# Side-chain preferences of a minibinder against CyaY

The target was CyaY from Rhodospirillaceae, an iron donor protein of the frataxin family. The site lay on its β-strands and adjoining loops.

Target sequence: MSLDENRFITLADQLIERIADAVEDNLETADADIQSGILTITVPGLGQYVINKHTPNREIWVSSPKSGAYHFAHRDGAWVSTRDAAVVLAPLLSAELGVAV

Starting design, a 75-residue helical minibinder: MSEREEFERAFEFFFAAFLPFALRRGVDEEKVRREYEELRERLKGKPPEERFWEMFEVHERLVDEVKAEAARRAQ

Co-folded model of the target and the binder:
Amino acid sequence: MSLDENRFITLADQLIERIADAVEDNLETADADIQSGILTITVPGLGQYVINKHTPNREIWVSSPKSGAYHFAHRDGAWVSTRDAAVVLAPLLSAELGVAV
Amino acid sequence: MSEREEFERAFEFFFAAFLPFALRRGVDEEKVRREYEELRERLKGKPPEERFWEMFEVHERLVDEVKAEAARRAQ
């Protein structure tokens, strides 16, 4: 783990807030709420996403009601799945939600 | 909101996310509920952050198991 903790927290918090704002701006039927650092996105007809930091691993953990669970690590300005480098967080959510996040 | 209430809310969110996913793939609802109740009991007394991360890890394992089973059926 080469990313220092404070930098990770800054980047992860920026991402989480950006996702919440994008959902509120672009997906009128959904509700995005951040409580205790955990982002929950409730989408009628689809279910609930849960997005949180895992600081020890420098990862963002995502539960999707549509496709399951992911661990994302920061690589070159993007958040990339640790299990599948073809999976990038923002494109994944954008495709599942049908709006740009 | 108390730590207990935050934990129960997070637990309910994971359960609510996983149960429909599992049922669509043929997993027995009673099995899912049993796994989650056992998890709830195991996490009592752990720090709040560790409870959340452990809940997520179990949720992830169960998702992986459901996906693997579905893949075997499709062969």
């Amino acid at each position: 783990m080469s990313l220092d903790e404070n930098r990770f927290i800054t980047l992860a918090d920026q991402l989480i807030e950006r996702i919440a704002d994008a959902v509120e701006d672009n997906l009128e039927t959904a509700d995005a709420d951040i409580q205790s650092g955990i982002l929950t996105i409730t989408v009628p007809g689809l279910g609930q996403y849960v997005i949180n930091k895992h600081t020890p691993n420098r990862e963002i953990w995502v539960s999707s009601p549509k496709s399951g669970a992911y661990h994302f690590a920061h690589r070159d300005g993007a958040w990339v799945s640790t299990r599948d480098a073809a999976v990038v967080l923002a494109p994944l959510l954008s495709a599942e939600l049908g709006v740009a996040v | 909101m108390s730590e207990r209430e935050e934990f129960e809310r997070a637990f309910e969110f994971f359960f609510a996310a996983f149960l429909p996913f599992a049922l669509r793939r043929g997993v027995d609802e009673e099995k899912v509920r049993r796994e989650y109740e056992e998890l709830r009991e195991r996490l009592k007394g752990k720090p709040p952050e560790e409870r959340f991360w452990e809940m997520f890890e179990v949720h992830e394992r169960l998702v992986d198991e459901v996906k693997a089973e579905a893949a075997r059926r499709a062969q």

Binder helix 1 ran past target Gln35, Gln48 and Val50 toward the loop around Pro65, while helix 3 faced target Trp61, Ser63, His71 and Arg83. All structures and binding changes were computed, not measured. Each variant was built on the baseline, the best design up to that point, and compared with it.

## Binder helices 1 and 3

Once Asp64Pro was introduced, the binder became a far weaker predicted binder. Binder Asp64 had formed a salt bridge with target Arg83, and the variant could not be placed reliably on the target. Proline removes both the charge and a backbone hydrogen-bond donor, so the lost ion pair, a distorted helix 3 or both may have been responsible.

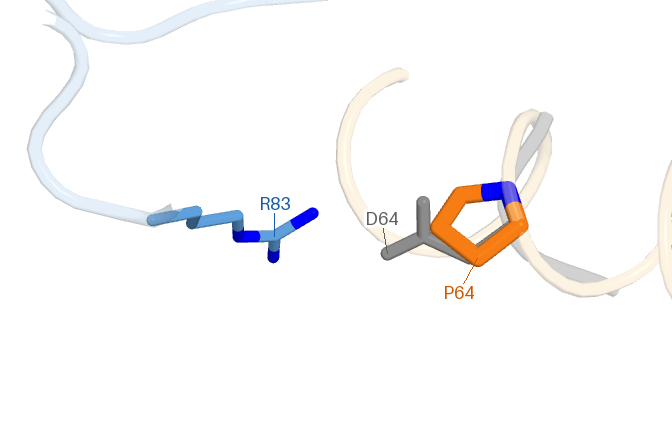
Asp64Pro near target Arg83, with the variant laid onto the earlier design's pose; in close-ups the old side chain is gray, the new one orange and target residues blue. In every panel, a dashed line is a polar contact in that particular model; the text goes by what most predictions agree on, which may be fewer bonds.

With Phe13Met, the binder appeared in the model to bind about as tightly, and the baseline was kept. The phenylalanine had rested against target Thr40 and Gln48, whereas methionine reached Ile38 and Thr40. Binder Glu6 also lost its hydrogen bond to target Ser36. A flexible nonpolar chain apparently served this spot as well as a ring.

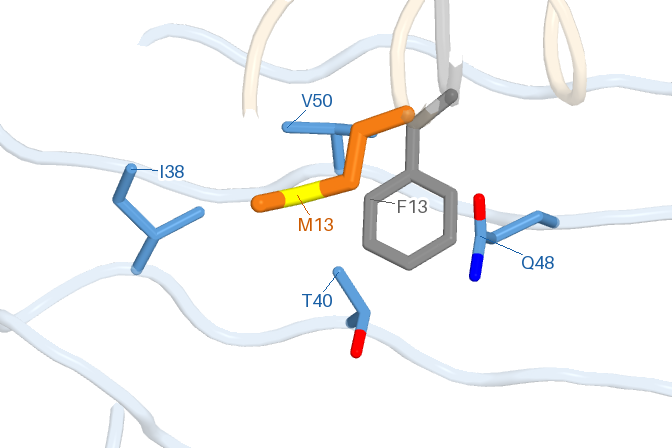
Phe13Met beside target Ile38, Thr40, Gln48 and Val50.

## Around target Val50, Trp61 and His71

Phe14Val and Glu60Thr together gave a poorer predicted binder than the baseline. Binder Phe14 had covered target Val50, while Glu60 had touched Ala69, hydrogen-bonded to His71 and paired with Arg83. The variant's binding mode was uncertain. Both replacements are shorter and β-branched, which tends to disfavor a helix, but their effects could not be separated.

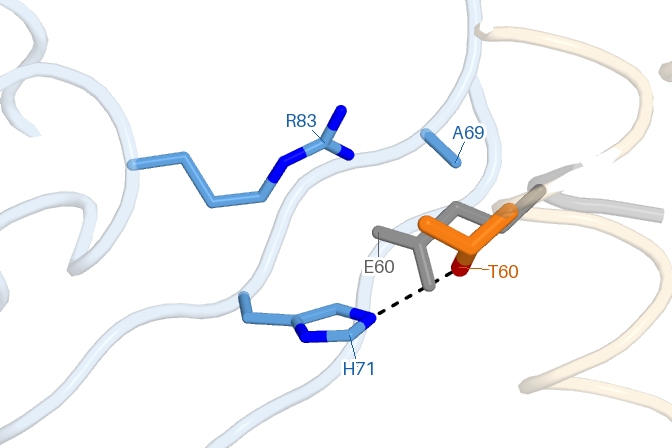
Glu60Thr with target Ala69, His71 and Arg83.

The binder bearing Phe56Glu underperformed the baseline in the prediction. The phenylalanine had lain against target Trp61, Val62, Ser63 and Ala69, and no dependable complex emerged with glutamate. A carboxylate is costly to shield from water and was probably a poor substitute for the broad ring.

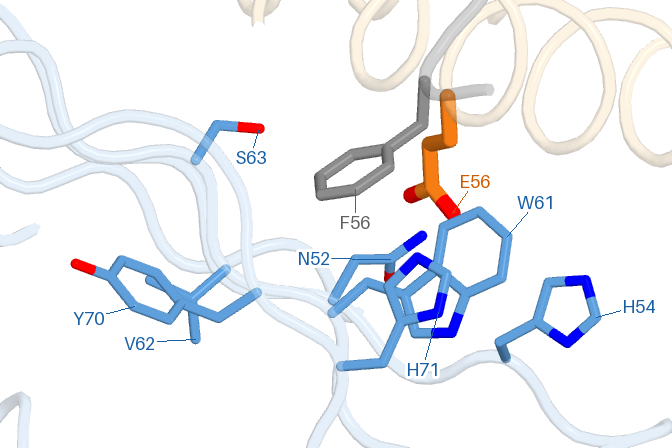
Phe56Glu among target residues including Trp61, Val62, Ser63 and His71.

Once Glu57Ile was introduced, predicted binding weakened. Binder Glu57 had leaned on target Trp61, and the isoleucine variant had no well-defined position on the target. A nonpolar side chain might seem a natural partner for tryptophan, and the contacts did not explain the loss.

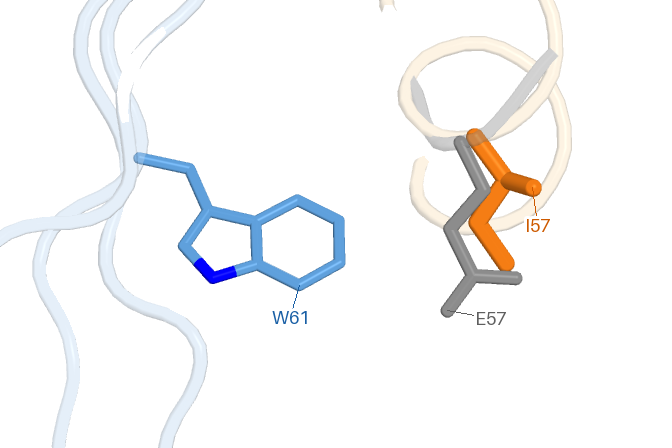
Glu57Ile next to target Trp61.

With Phe15Tyr and Glu57Pro, the binder was predicted to hold the target about as tightly, and neither mutation was retained. Binder residue 15 made no lasting target contact in either form. Pro57 still touched target Trp61, although binder Trp53 no longer did. The charge at position 57 therefore seemed dispensable, at least in this pairing, which suggested that isoleucine's shape had been the difficulty.

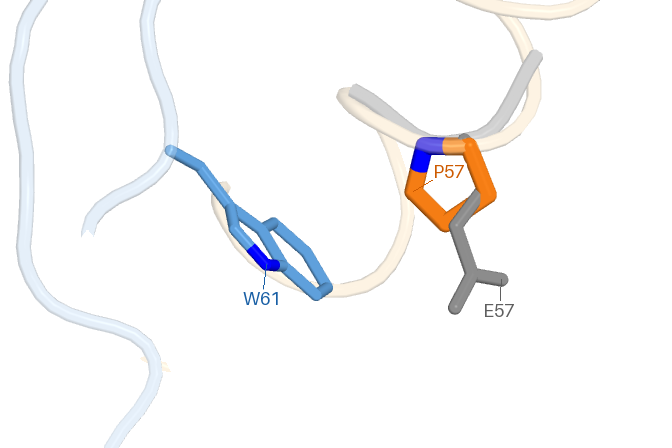
Glu57Pro next to target Trp61.

Phe56Leu yielded a far poorer predicted binder than the baseline. The model could not settle on an arrangement of the two proteins once the ring spanning target Trp61, Val62, Ser63 and Ala69 was gone. Because leucine is also hydrophobic, this result and the one for glutamate suggested a need for aromatic size and flatness.

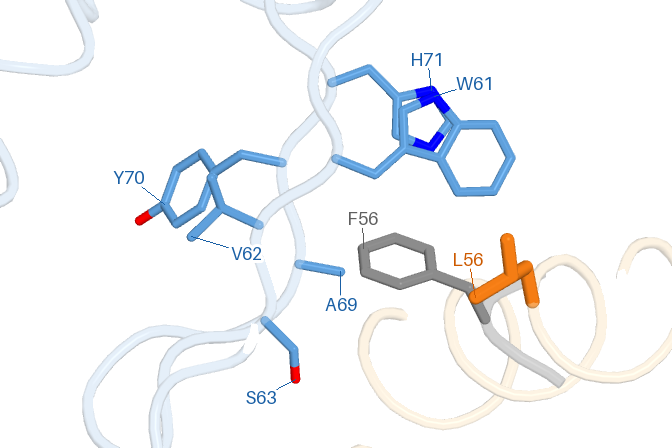
Phe56Leu facing target Trp61, Val62, Ser63 and Ala69.

## Helix 1 along the target's strands

The binder bearing Ala17Ser outperformed the baseline in the model and replaced it. Alanine had only grazed target Gln48, Ser63 and Pro65. Serine hydrogen-bonded to Ser63 and to the backbone of Gln48, and binder Phe21 gained a main-chain hydrogen bond with target Pro65. The hydroxyl probably reached these polar groups without adding enough bulk to push the helix away.

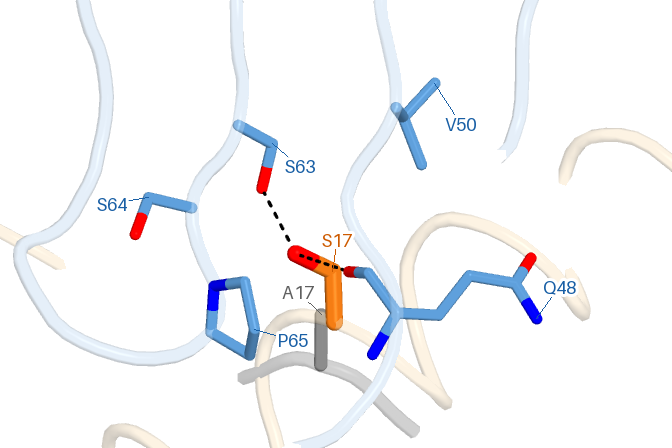
Ala17Ser with target Gln48, Val50, Ser63, Ser64 and Pro65.

Once Arg9Ala was introduced, predicted binding became neither tighter nor weaker, so the baseline stood. Arginine had touched and hydrogen-bonded to target Gln35, while alanine made no persistent contact. That bond apparently contributed little, as is common when water can compete for both partners.

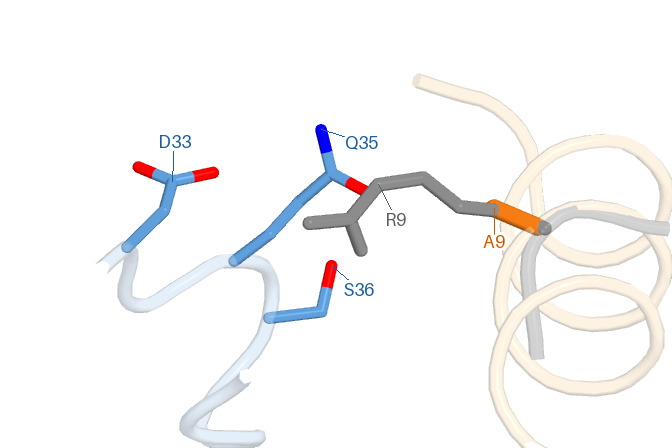
Arg9Ala near target Asp33, Gln35 and Ser36.

With Phe14Leu, the binder appeared in the model to bind more tightly, and the mutation was carried forward. Phenylalanine had contacted target Val50 and Ser63. Leucine kept only Val50, which binder Phe13 now reached as well. The smaller side chain may have let helix 1 seat more closely, while offering more reach than the valine tried earlier alongside Glu60Thr.

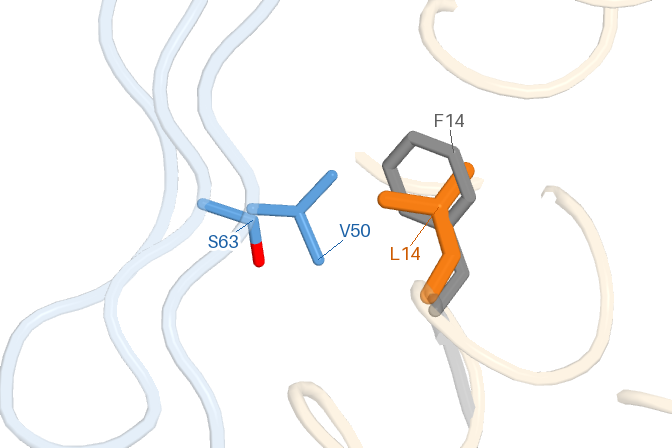
Phe14Leu beside target Val50 and Ser63.

Glu6Leu produced a poorer predicted binder than the baseline. Both side chains lay against target Ser36, so the contacts did not account for the difference. A polar residue may simply have suited this loop better, since glutamate can accept a hydrogen bond from serine, as it had in the starting design.

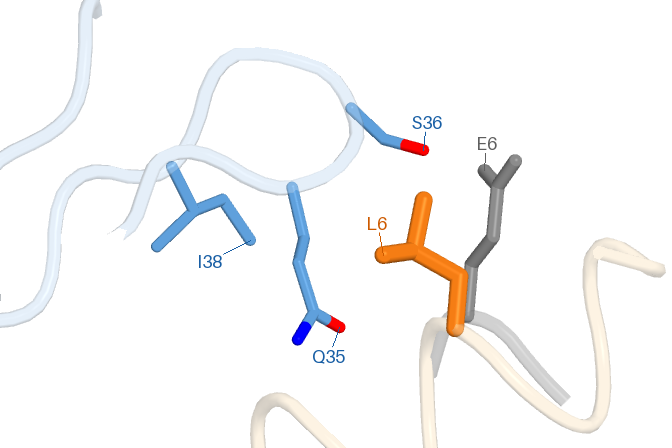
Glu6Leu near target Gln35, Ser36 and Ile38.

## The central sheet and its flanking loops

The binder bearing Phe56Trp was predicted to outperform the baseline and took its place. Tryptophan preserved the contacts with target Trp61, Val62 and Ser63 and exchanged Ala69 for Val50. Binder Pro20 came against target Gly47, while some neighboring contacts lapsed, including binder Glu57 with target Trp61. Together with the glutamate and leucine variants, this pointed to a preference for a large aromatic surface.

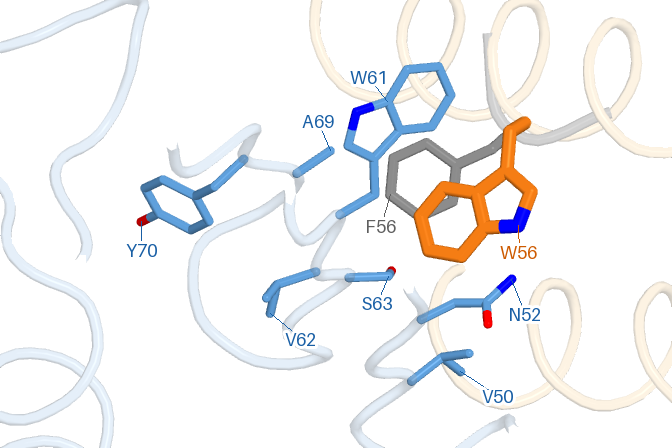
Phe56Trp among target residues including Val50, Asn52, Trp61, Val62 and Ser63.

Once Arg25Trp and Val63Leu were introduced, predicted binding became far weaker. Binder Arg25 had hydrogen-bonded to the backbone of target Lys66, whereas tryptophan found no stable partner. Leu63 touched target Gly68 and Ala69 just as valine had. Binder Arg24 also lost a bond to the backbone of target Leu46, and Phe13 lost contact with target Ile38 and Val50. A weakened hold on the loops was a plausible cause, but crowding by leucine could not be excluded.

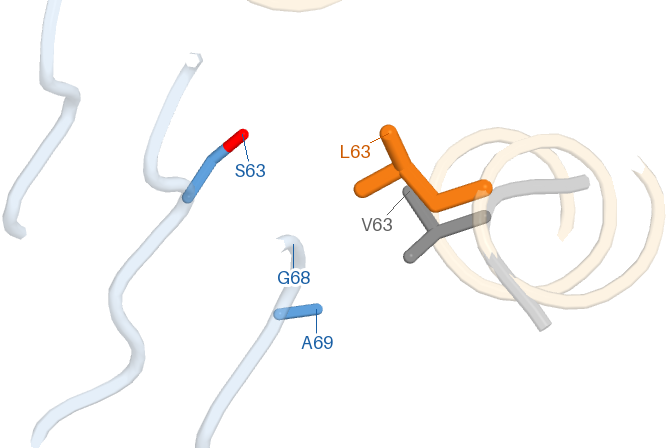
Val63Leu beside target Ser63, Gly68 and Ala69.

With Arg9Leu, modelled binding stayed about as tight, and the baseline was unchanged. Leucine still lay against target Gln35 but could not make the arginine's hydrogen bond. As with alanine, the result suggested that position 9 was permissive.

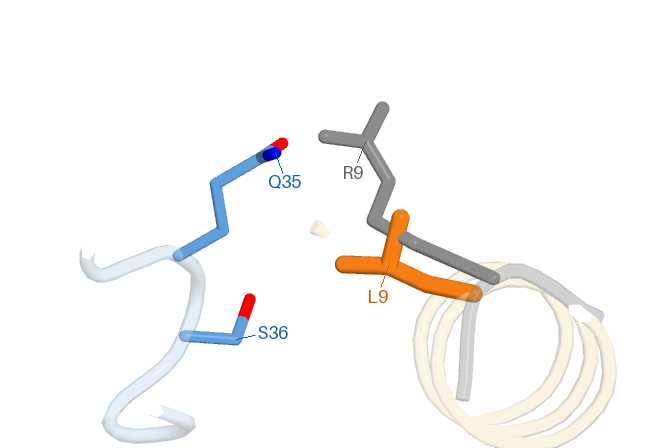
Arg9Leu near target Gln35 and Ser36.

Phe13Ala and His59Leu together gave a better predicted binder, which became the baseline. Binder Phe13 had covered target Ile38, Thr40 and Val50, while alanine only brushed Thr40, Gln48 and Val50. Leu59 gave up the histidine's hydrogen bond to target Ser63 and sat lightly against Ser63 and Ala69. Elsewhere, binder Phe7 gained target Ile38, Glu6 engaged target Gln35 and Ser36, and Arg9 let go of Gln35. Removing bulk may have allowed helix 1 to resettle, although neither mutation could be credited alone.

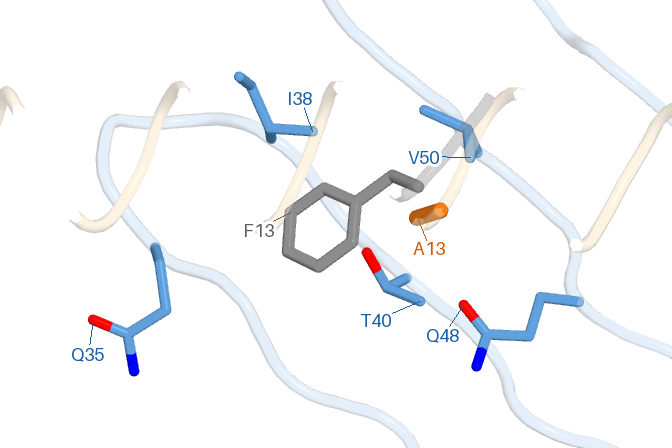
Phe13Ala with target Gln35, Ile38, Thr40, Gln48 and Val50.

## Polar and aromatic contacts near target Ser63, Pro65 and Asn52

The binder bearing Ser17Pro fell far below the baseline in the prediction. Serine had hydrogen-bonded to the backbones of target Gln48 and Ser63 and to the Ser63 side chain. With proline, no trustworthy complex was obtained. Proline lacks the hydroxyl and may also have bent helix 1 where it ran close to the target.

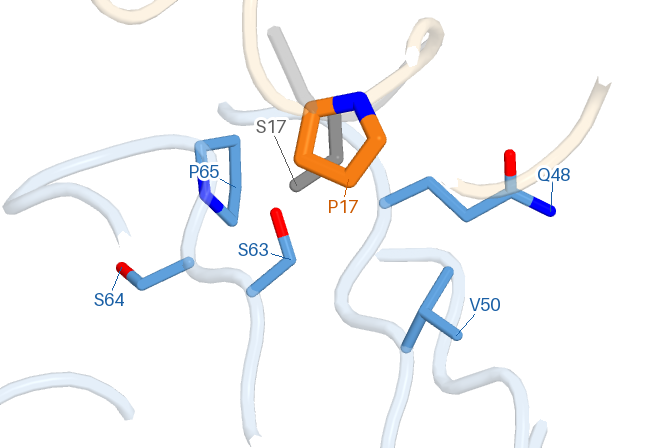
Ser17Pro with target Gln48, Val50, Ser63, Ser64 and Pro65.

Once Arg24Tyr was introduced, the binder was predicted to be far weaker. Arginine had donated a hydrogen bond to the backbone of target Pro65, but tyrosine made no consistent contact. Helix 3 contacts also shifted, with binder Trp56 losing a hydrogen bond to target Asn52. Arginine's long, flexible chain and multiple donors probably suited the loop's carbonyl groups better than a rigid ring did.

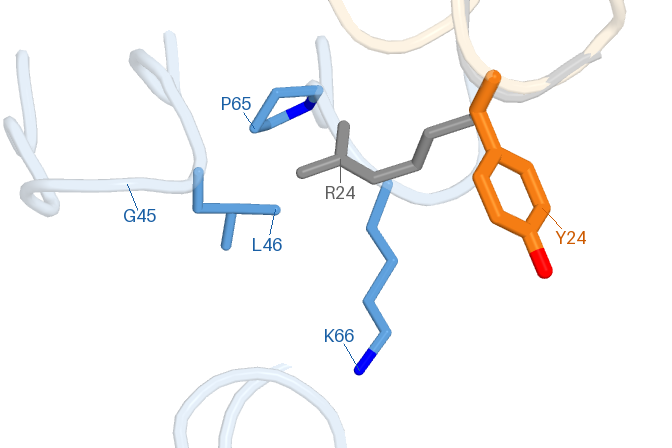
Arg24Tyr near target Gly45, Leu46, Pro65 and Lys66.

With Phe52Val, the binder appeared in the model to bind less tightly. Phenylalanine had spanned target Ile38 and Asn52, whereas valine scarcely reached Asn52. Binder Phe7 and Ala10 also lost contact with Ile38, and new hydrogen bonds along helix 1 did not compensate. The ring likely supported a nonpolar cluster that joined both helices around this target residue.

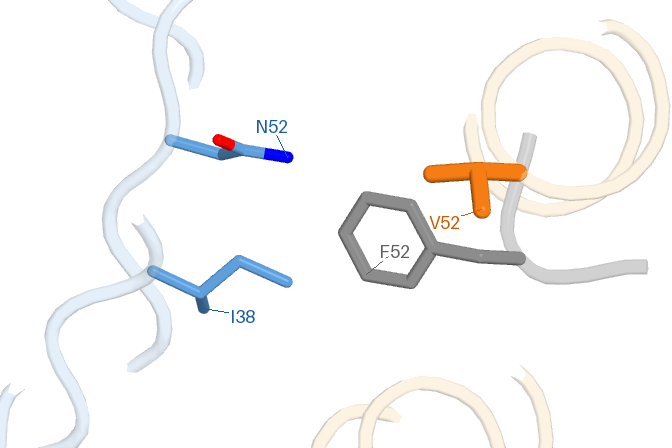
Phe52Val beside target Ile38 and Asn52.

Ser17His gave a far poorer predicted binder than the baseline. The variant could not be positioned with any certainty, in contrast to the serine form with its bonds to target Gln48 and Ser63. Histidine can also form hydrogen bonds, but its ring was probably too large for a space that had accommodated alanine and serine.

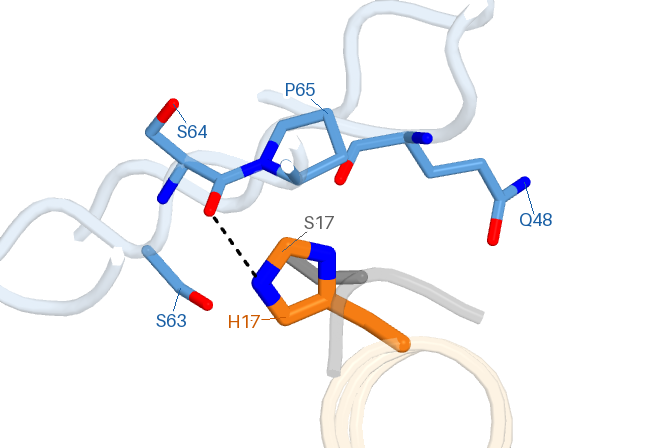
Ser17His with target Gln48, Ser63, Ser64 and Pro65.

## The complete interface

The best design carried Phe13Ala, Phe14Leu, Ala17Ser, Phe56Trp and His59Leu. It was predicted to bind far better than the starting design, and its interface was modelled with confidence.

Final sequence: MSEREEFERAFEALFASFLPFALRRGVDEEKVRREYEELRERLKGKPPEERFWEMWEVLERLVDEVKAEAARRAQ

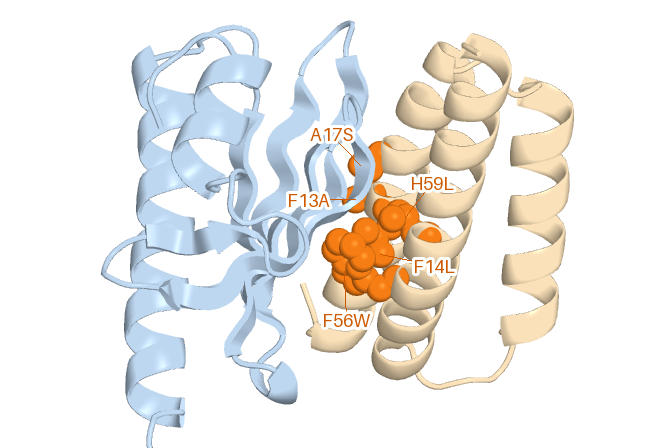
The whole final complex, with the target pale blue, the binder pale orange and the side chains that differ from the start shown as orange spheres.

At the center of the site, the predictions favored a small hydroxyl side chain at binder position 17, bonded to target Gln48 and Ser63. They also favored a large aromatic at position 56, with tryptophan lying against target Trp61, Val62 and Ser63 and hydrogen-bonding to Asn52. Leucine was preferred at position 14 over target Val50, and phenylalanine at position 52 over target Ile38 and Asn52. Alanine at 13 and leucine at 59 were favored as a pair.

Around the edges, the predictions favored keeping binder Arg24 for the backbone of target Pro65 and Glu6 for target Ser36. They also supported keeping binder Arg25 for the backbone of target Lys66 and Glu60 for target His71 and Arg83, though these were changed only alongside other mutations. Position 9 tolerated varied side chains.

The predictions disfavored bulk at position 17, proline at 17 or 64, non-aromatic replacements at 52 or 56, tyrosine at 24, leucine at 6 and isoleucine at 57. Overall, they favored a helix 1 with compact side chains against the sheet, aromatic cover from helix 3, and polar residues reaching the surrounding loops.